# Side-chain edits in a minibinder against TusA

The target was the sulfur carrier protein TusA from Buchnera aphidicola subsp. Acyrthosiphon pisum.

Target sequence: MKKNIILNLIGLRCPEPIMIIRKTIRDMKDNEKILILSDDPATKRDIPNFCYFMEHKLLKNEIKVKPYRYLLKKGL

Starting binder: SNASKNLAASFKRELKALLKNGKLDKLEELFKKVKPRVRSAAEVALMYFIIEEEGEKYGYSEKEIAEILAKFLRVIFSN

A model of the two together, with the target as the first chain:
């Protein structure tokens, strides 16, 4: 059974979450998934924008309660 | 929300046109144009990543991309 990569960014603030996500995704294979955890409200804007302009898929976006959970897939 | 997305969209579009046509001498003008619209460090980071990706897509060397990035950062963080 395949596990998602988990990236715990709780406690980090803008712009560190986006910088770490970029570095992590660069080393992933296409179609691999990563679950990102954050408590920075800025990620609600920044992670969707990152996915859109860097051409990754935001599969899940669970932001009603902390920690926020973002499931990303490398590539479209 | 929309302002951040619109900034990155216009930046990516204009950057692509300049890189495609080899108009590297016009890049500083683009960077100066976007500087006053930047409102967060995450927007700078995203534009930085867009430069890396588009530079690679249009076949620029690592050295050329590094020079473009240095110019970008110099403009964004200048007085």
């Amino acid at each position: 059974m395949k596990k998602n990569i988990i990236l715990n960014l709780i406690g980090l603030r803008c712009p560190e979450p986006i910088m770490i996500i970029r570095k992590t995704i660069r080393d992933m294979k296409d179609n691999e998934k990563i679950l990102i955890l954050s408590d920075d409200p800025a990620t609600k804007r920044d992670i969707p924008n990152f996915c859109y302009f860097m051409e990754h898929k935001l599969l899940k976006n669970e932001i009603k309660v902390k920690p926020y959970r973002y499931l990303l897939k490398k590539g479209l | 929300s929309n302002a951040s997305k619109n900034l990155a969209a216009s930046f990516k579009r204009e950057l692509k046109a300049l890189l495609k046509n080899g108009k590297l001498d016009k890049l500083e003008e683009l960077f100066k144009k976007v500087k006053p619209r930047v409102r967060s460090a995450a927007e700078v980071a995203l534009m930085y990543f867009i430069i890396e990706e588009e530079g690679e897509k249009y076949g620029y060397s690592e050295k050329e991309i590094a020079e473009i990035l240095a110019k970008f950062l110099r403009v964004i963080f200048s007085n």

All structures and binding outcomes here were computed, and none was checked by experiment.

## Helices 1 and 3 against target R22 and F53

Predicted affinity improved with E53→D, which became the baseline. On binder helix 3, the glutamate had formed a salt bridge with target R22 and rested against both that arginine and target M54. Aspartate kept the bridge and the M54 contact but no longer lay along R22. The shorter acid may have made the same charge pair with less flexibility to lose.

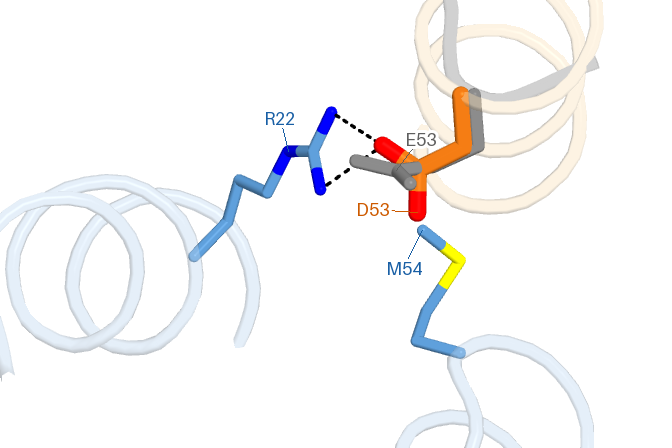
Binder edit E53→D beside target R22 and M54, with the old side chain in gray, the new one in orange and target residues in blue. Each close-up shows one of several predicted models, with close polar atoms joined by dashes; the text follows the consensus of the predictions, so the two can differ.

When S4→W + K5→S + A42→R was introduced, the modelled complex was far weaker. Tryptophan traded a hydrogen bond to target N49 for packing against N49 and F53, while serine gave up most of the lysine's contact with target Y52 and F53. The arginine paired with target D46 but also approached the like charge of target R45. Binder A9 and L46 lost target F53 as well. Repulsion and lost packing were both plausible causes, and the set was dropped.

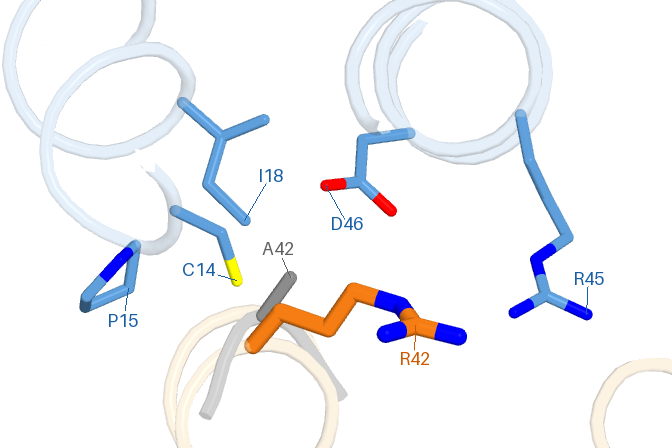
Binder edit A42→R among target C14, P15, I18, R45 and D46.

The model said A9→R + I50→A + D53→W greatly weakened the interface, so the baseline stood. Binder position 9 shifted from target F53 to Y52, the new alanine sat against target F53, and tryptophan exchanged the salt bridge with target R22 for a hydrogen bond to target E55. Binder K5 also came away from both target rings. Losing the bridge and disturbing helix 1 may have outweighed the new contacts, though no edit could be blamed alone.

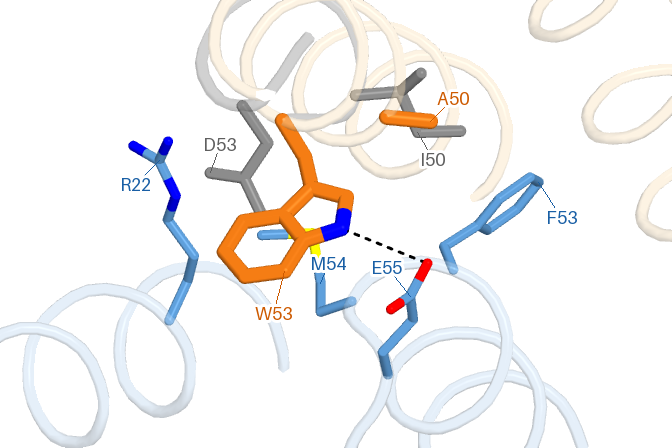
Binder edits D53→W and I50→A with target R22, F53, M54 and E55.

## Helix 4 and the edges of the site

K71→T was expected to improve binding and joined the baseline. This position lay on binder helix 4, where neither lysine nor threonine made lasting contact with the target, so the contacts did not explain the gain.

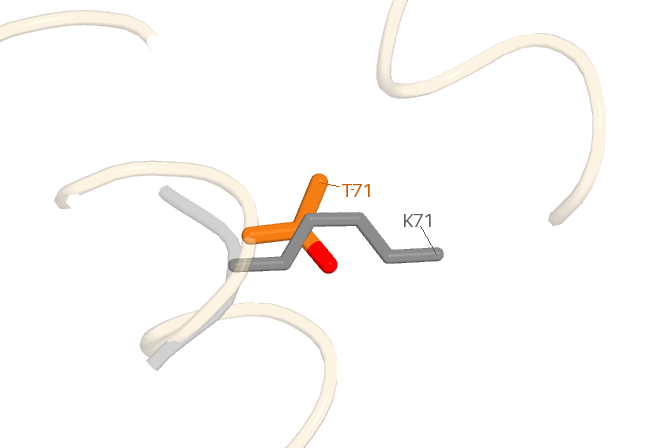
Binder edit K71→T, with no target residue near enough to be drawn.

Predicted affinity slipped slightly with A9→Y, and alanine stayed. Both side chains reached from helix 1 to target F53. The much larger ring found no additional partner, which suggested that a methyl group was enough here.

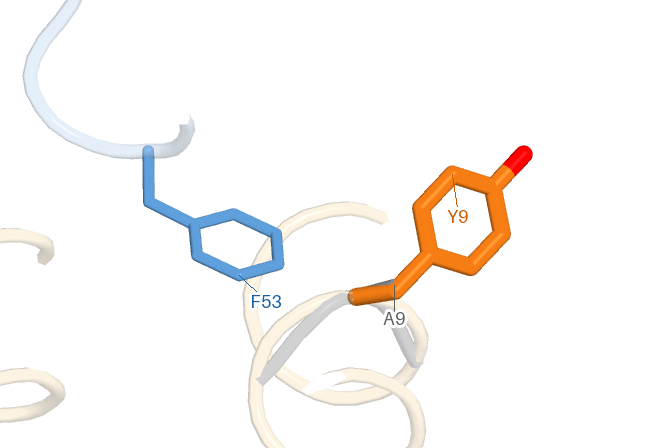
Binder edit A9→Y next to target F53.

With A41→L in place, the computed complex was about as tight as the baseline, and the edit was not kept. Alanine and leucine each leaned on target P15 from the start of helix 3. This loop contact apparently had room for more hydrocarbon without rewarding it.

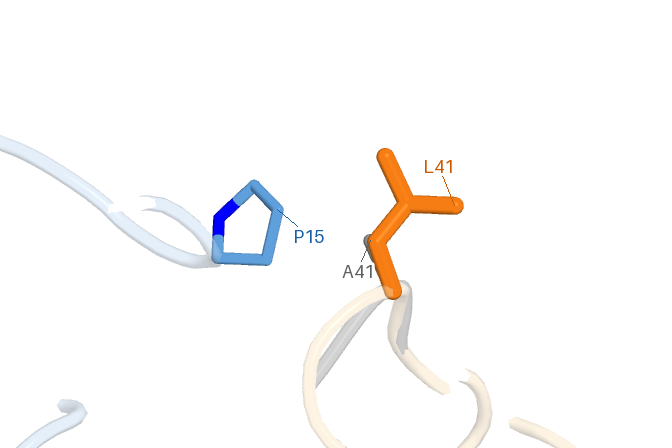
Binder edit A41→L next to target P15.

## The hydrophobic face and its charged neighbours

According to the model, L46→F + F49→L + E56→Y severely weakened the interface, and it was discarded. In the baseline, binder L46 touched target N49, F50, F53 and M54, binder F49 spanned target I18, M19, R22, F50 and M54, and binder E56 had no consistent partner. The variant could not be placed reliably on the target, leaving no new contacts to read. Swapping a branched chain and a flat ring may have spoiled the fit despite preserving hydrophobicity, but the tyrosine could also have contributed.

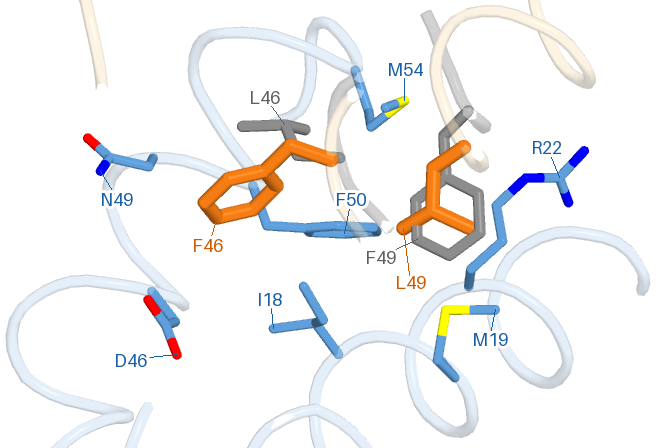
Binder edits F49→L and L46→F with target I18, M19, R22, D46, N49, F50 and M54.

K5→R was expected to leave binding much as it was and was not adopted. Arginine lay against target Y52 and F53 as lysine had, consistent with either long, positive side chain being able to rest on aromatic rings. Binder I50 lost its contact with target F53 at no evident cost.

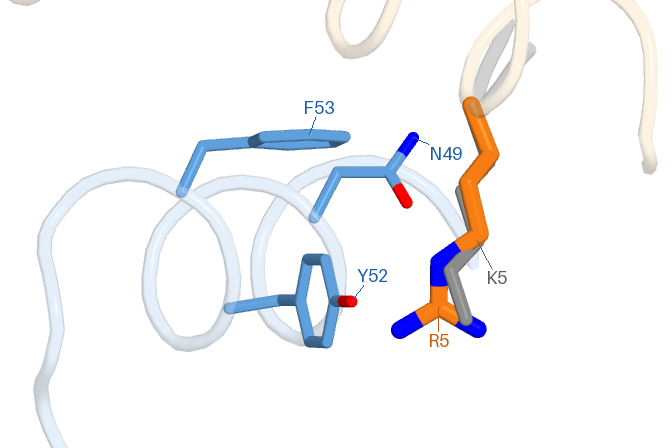
Binder edit K5→R near target N49, Y52 and F53.

Predicted affinity fell sharply with K12→D + A41→L + A42→D, leaving the baseline unchanged. Binder K12 had made a hydrogen bond to the backbone of target F53 and a salt bridge with target E55, while the two alanines had touched target P15 and D46. No dependable binding arrangement emerged for the variant. Since A41→L alone had been neutral, suspicion fell on the aspartates, each of which put negative charge where the binder had faced a target acid.

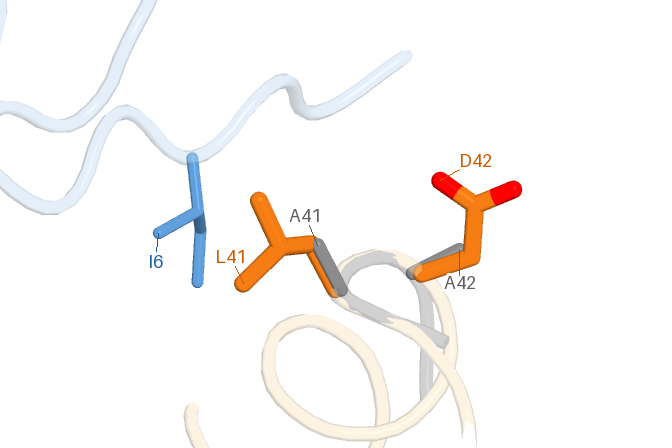
Binder edits A42→D and A41→L with target I6, the old binder overlaid on the new pose.

## Around the target's aromatic rings

When K5→F + A8→L + S40→T was introduced, the predicted complex was slightly tighter, and all three edits entered the baseline. On helix 1, phenylalanine kept the contacts with target Y52 and F53, and leucine reached target N49 in addition to F53. The loop threonine only grazed target R45, as serine had. Meanwhile, binder L46 gained target I18 and left N49, F53 and M54. Fuller nonpolar cover over the target rings may have helped, but the edits' separate shares were unknown.

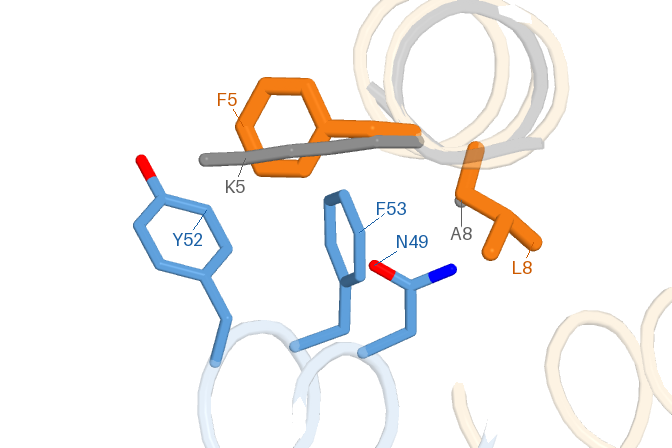
Binder edits K5→F and A8→L against target N49, Y52 and F53.

The model indicated that S4→W + A41→F + F49→Y weakened the interface, so the set was left behind. Tryptophan extended the serine's contact with target R45 to D46 and N49, and phenylalanine took the alanine's place on target P15. Tyrosine retained target R22 and M54 but lost I18, M19 and F50. Binder L8 also parted from target N49, and binder A42 from target D46. The added bulk may have displaced these neighbours, though this variant could not show which edit mattered.

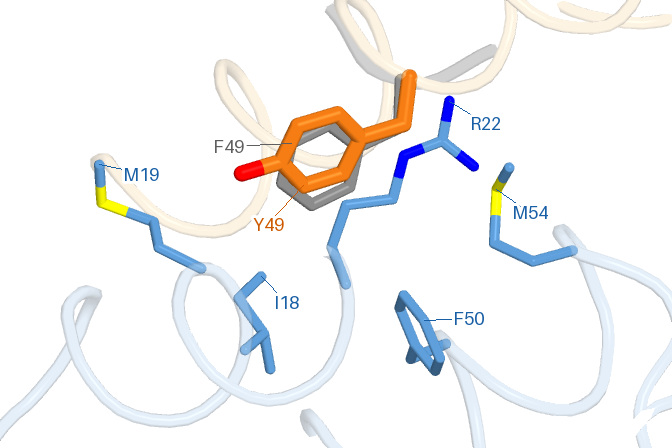
Binder edit F49→Y, from the combined variant, with target I18, M19, R22, F50 and M54.

F5→I was expected to make little difference to binding, and phenylalanine was retained. Where the ring had rested on target Y52 and F53, isoleucine merely brushed N49 and F53, and binder L8 lost target N49. Gains elsewhere may have compensated: binder L46 reached target N49, binder F49 formed a backbone hydrogen bond with target R22, and binder E56 made a salt bridge with target R26.

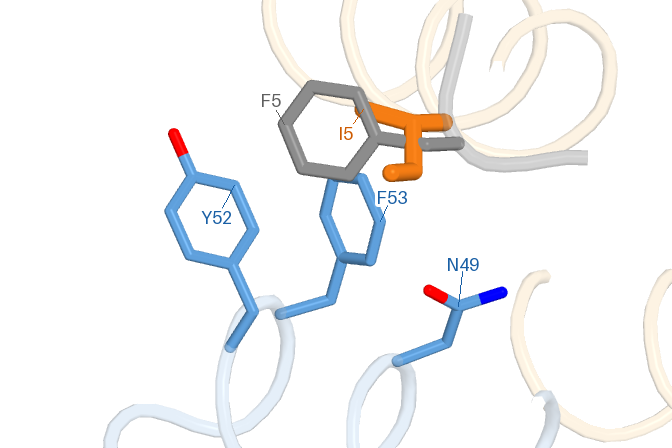
Binder edit F5→I near target N49, Y52 and F53.

## The middle of helix 3

Predicted affinity dropped steeply with F49→E, which was rejected. Glutamate formed salt bridges with target R22 and R26 and still touched M54, but abandoned the ring's contacts with target I18, M19 and F50. Binder E52 and D53 both lost their own bridges to target R22. The new acid seemed to compete for an arginine that already had partners while leaving a hydrophobic patch uncovered.

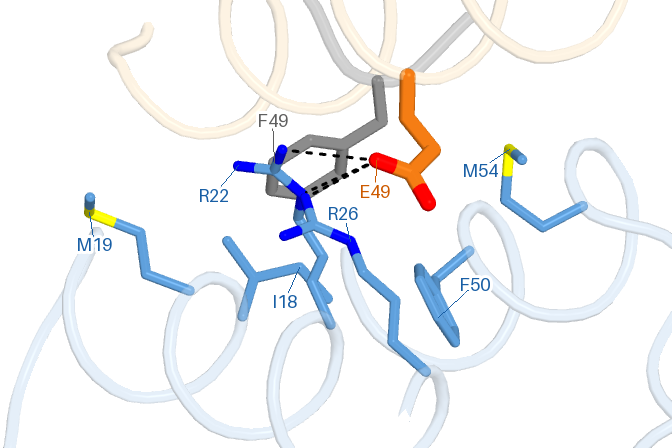
Binder edit F49→E among target I18, M19, R22, R26, F50 and M54.

When F49→Y was introduced alone, the modelled complex was about as tight as before, and the baseline kept phenylalanine. Tyrosine again held target R22 and M54 while losing I18, M19 and F50. Those same losses therefore seemed insufficient to explain the glutamate result, pointing instead to its charge or its lack of a ring. This also suggested that the earlier setback with tyrosine involved S4→W, A41→F or the combination.

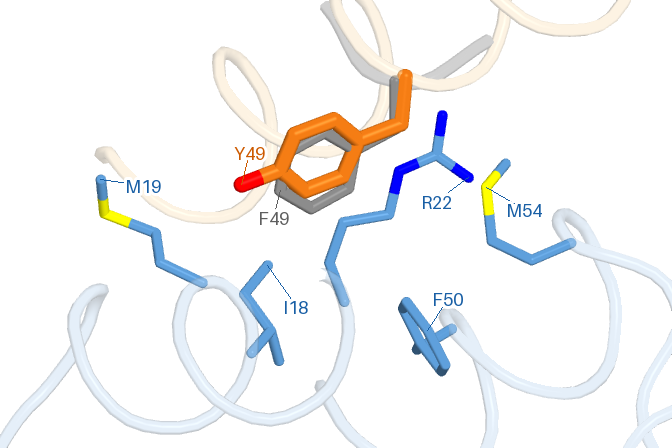
Binder edit F49→Y alone, with target I18, M19, R22, F50 and M54.

The model said I50→V left the interface about as strong, and the edit was not carried forward. One carbon smaller, valine only skimmed target F53 and M54, where isoleucine had sat more closely, while binder L46 picked up target N49. Close packing at this position appeared to be dispensable.

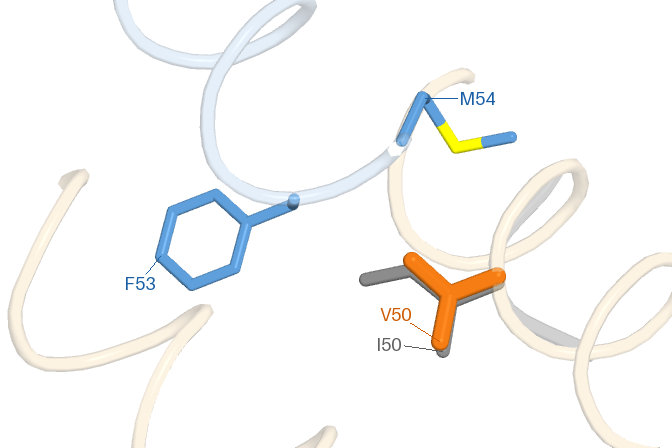
Binder edit I50→V beside target F53 and M54.

## What TusA wanted from a binder

The best design carried K5→F + A8→L + S40→T + E53→D + K71→T. Its interface was modelled with confidence, and it was predicted to bind far better than the start.

Final binder: SNASFNLLASFKRELKALLKNGKLDKLEELFKKVKPRVRTAAEVALMYFIIEDEGEKYGYSEKEIAEILATFLRVIFSN

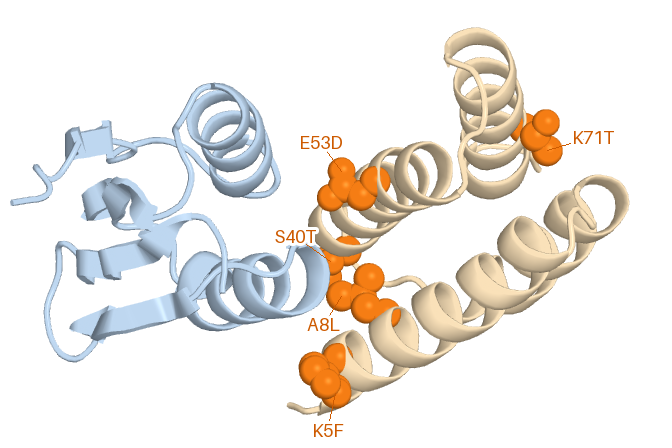
The whole final complex, with the target in pale blue, the binder in pale orange and side chains that differ from the start as orange spheres.

The predictions favored an aromatic residue at binder position 49, either phenylalanine or tyrosine, against target R22 and M54, with binder L46 and I50 adding nonpolar contact nearby. On helix 1, the best design covered target Y52 and F53 with binder F5, L8 and A9. Position 5 tolerated several sizeable side chains, while position 9 slightly preferred alanine to tyrosine.

Around this hydrophobic centre, the predictions favored complementary charges: binder E52 and D53 toward target R22, with aspartate preferred to glutamate at 53, and binder K12 and K57 toward target E55. Alanine sufficed at binder positions 41 and 42, and threonine was preferred to lysine at 71, away from the interface.

The clearest thing to avoid was an acid at binder position 49, even one that made new salt bridges. Predicted binding also suffered in variants with tryptophan at binder position 4 or 53, either charge at 42, an acid at 12, or residues 46 and 49 swapped, although those warnings came only from combined edits.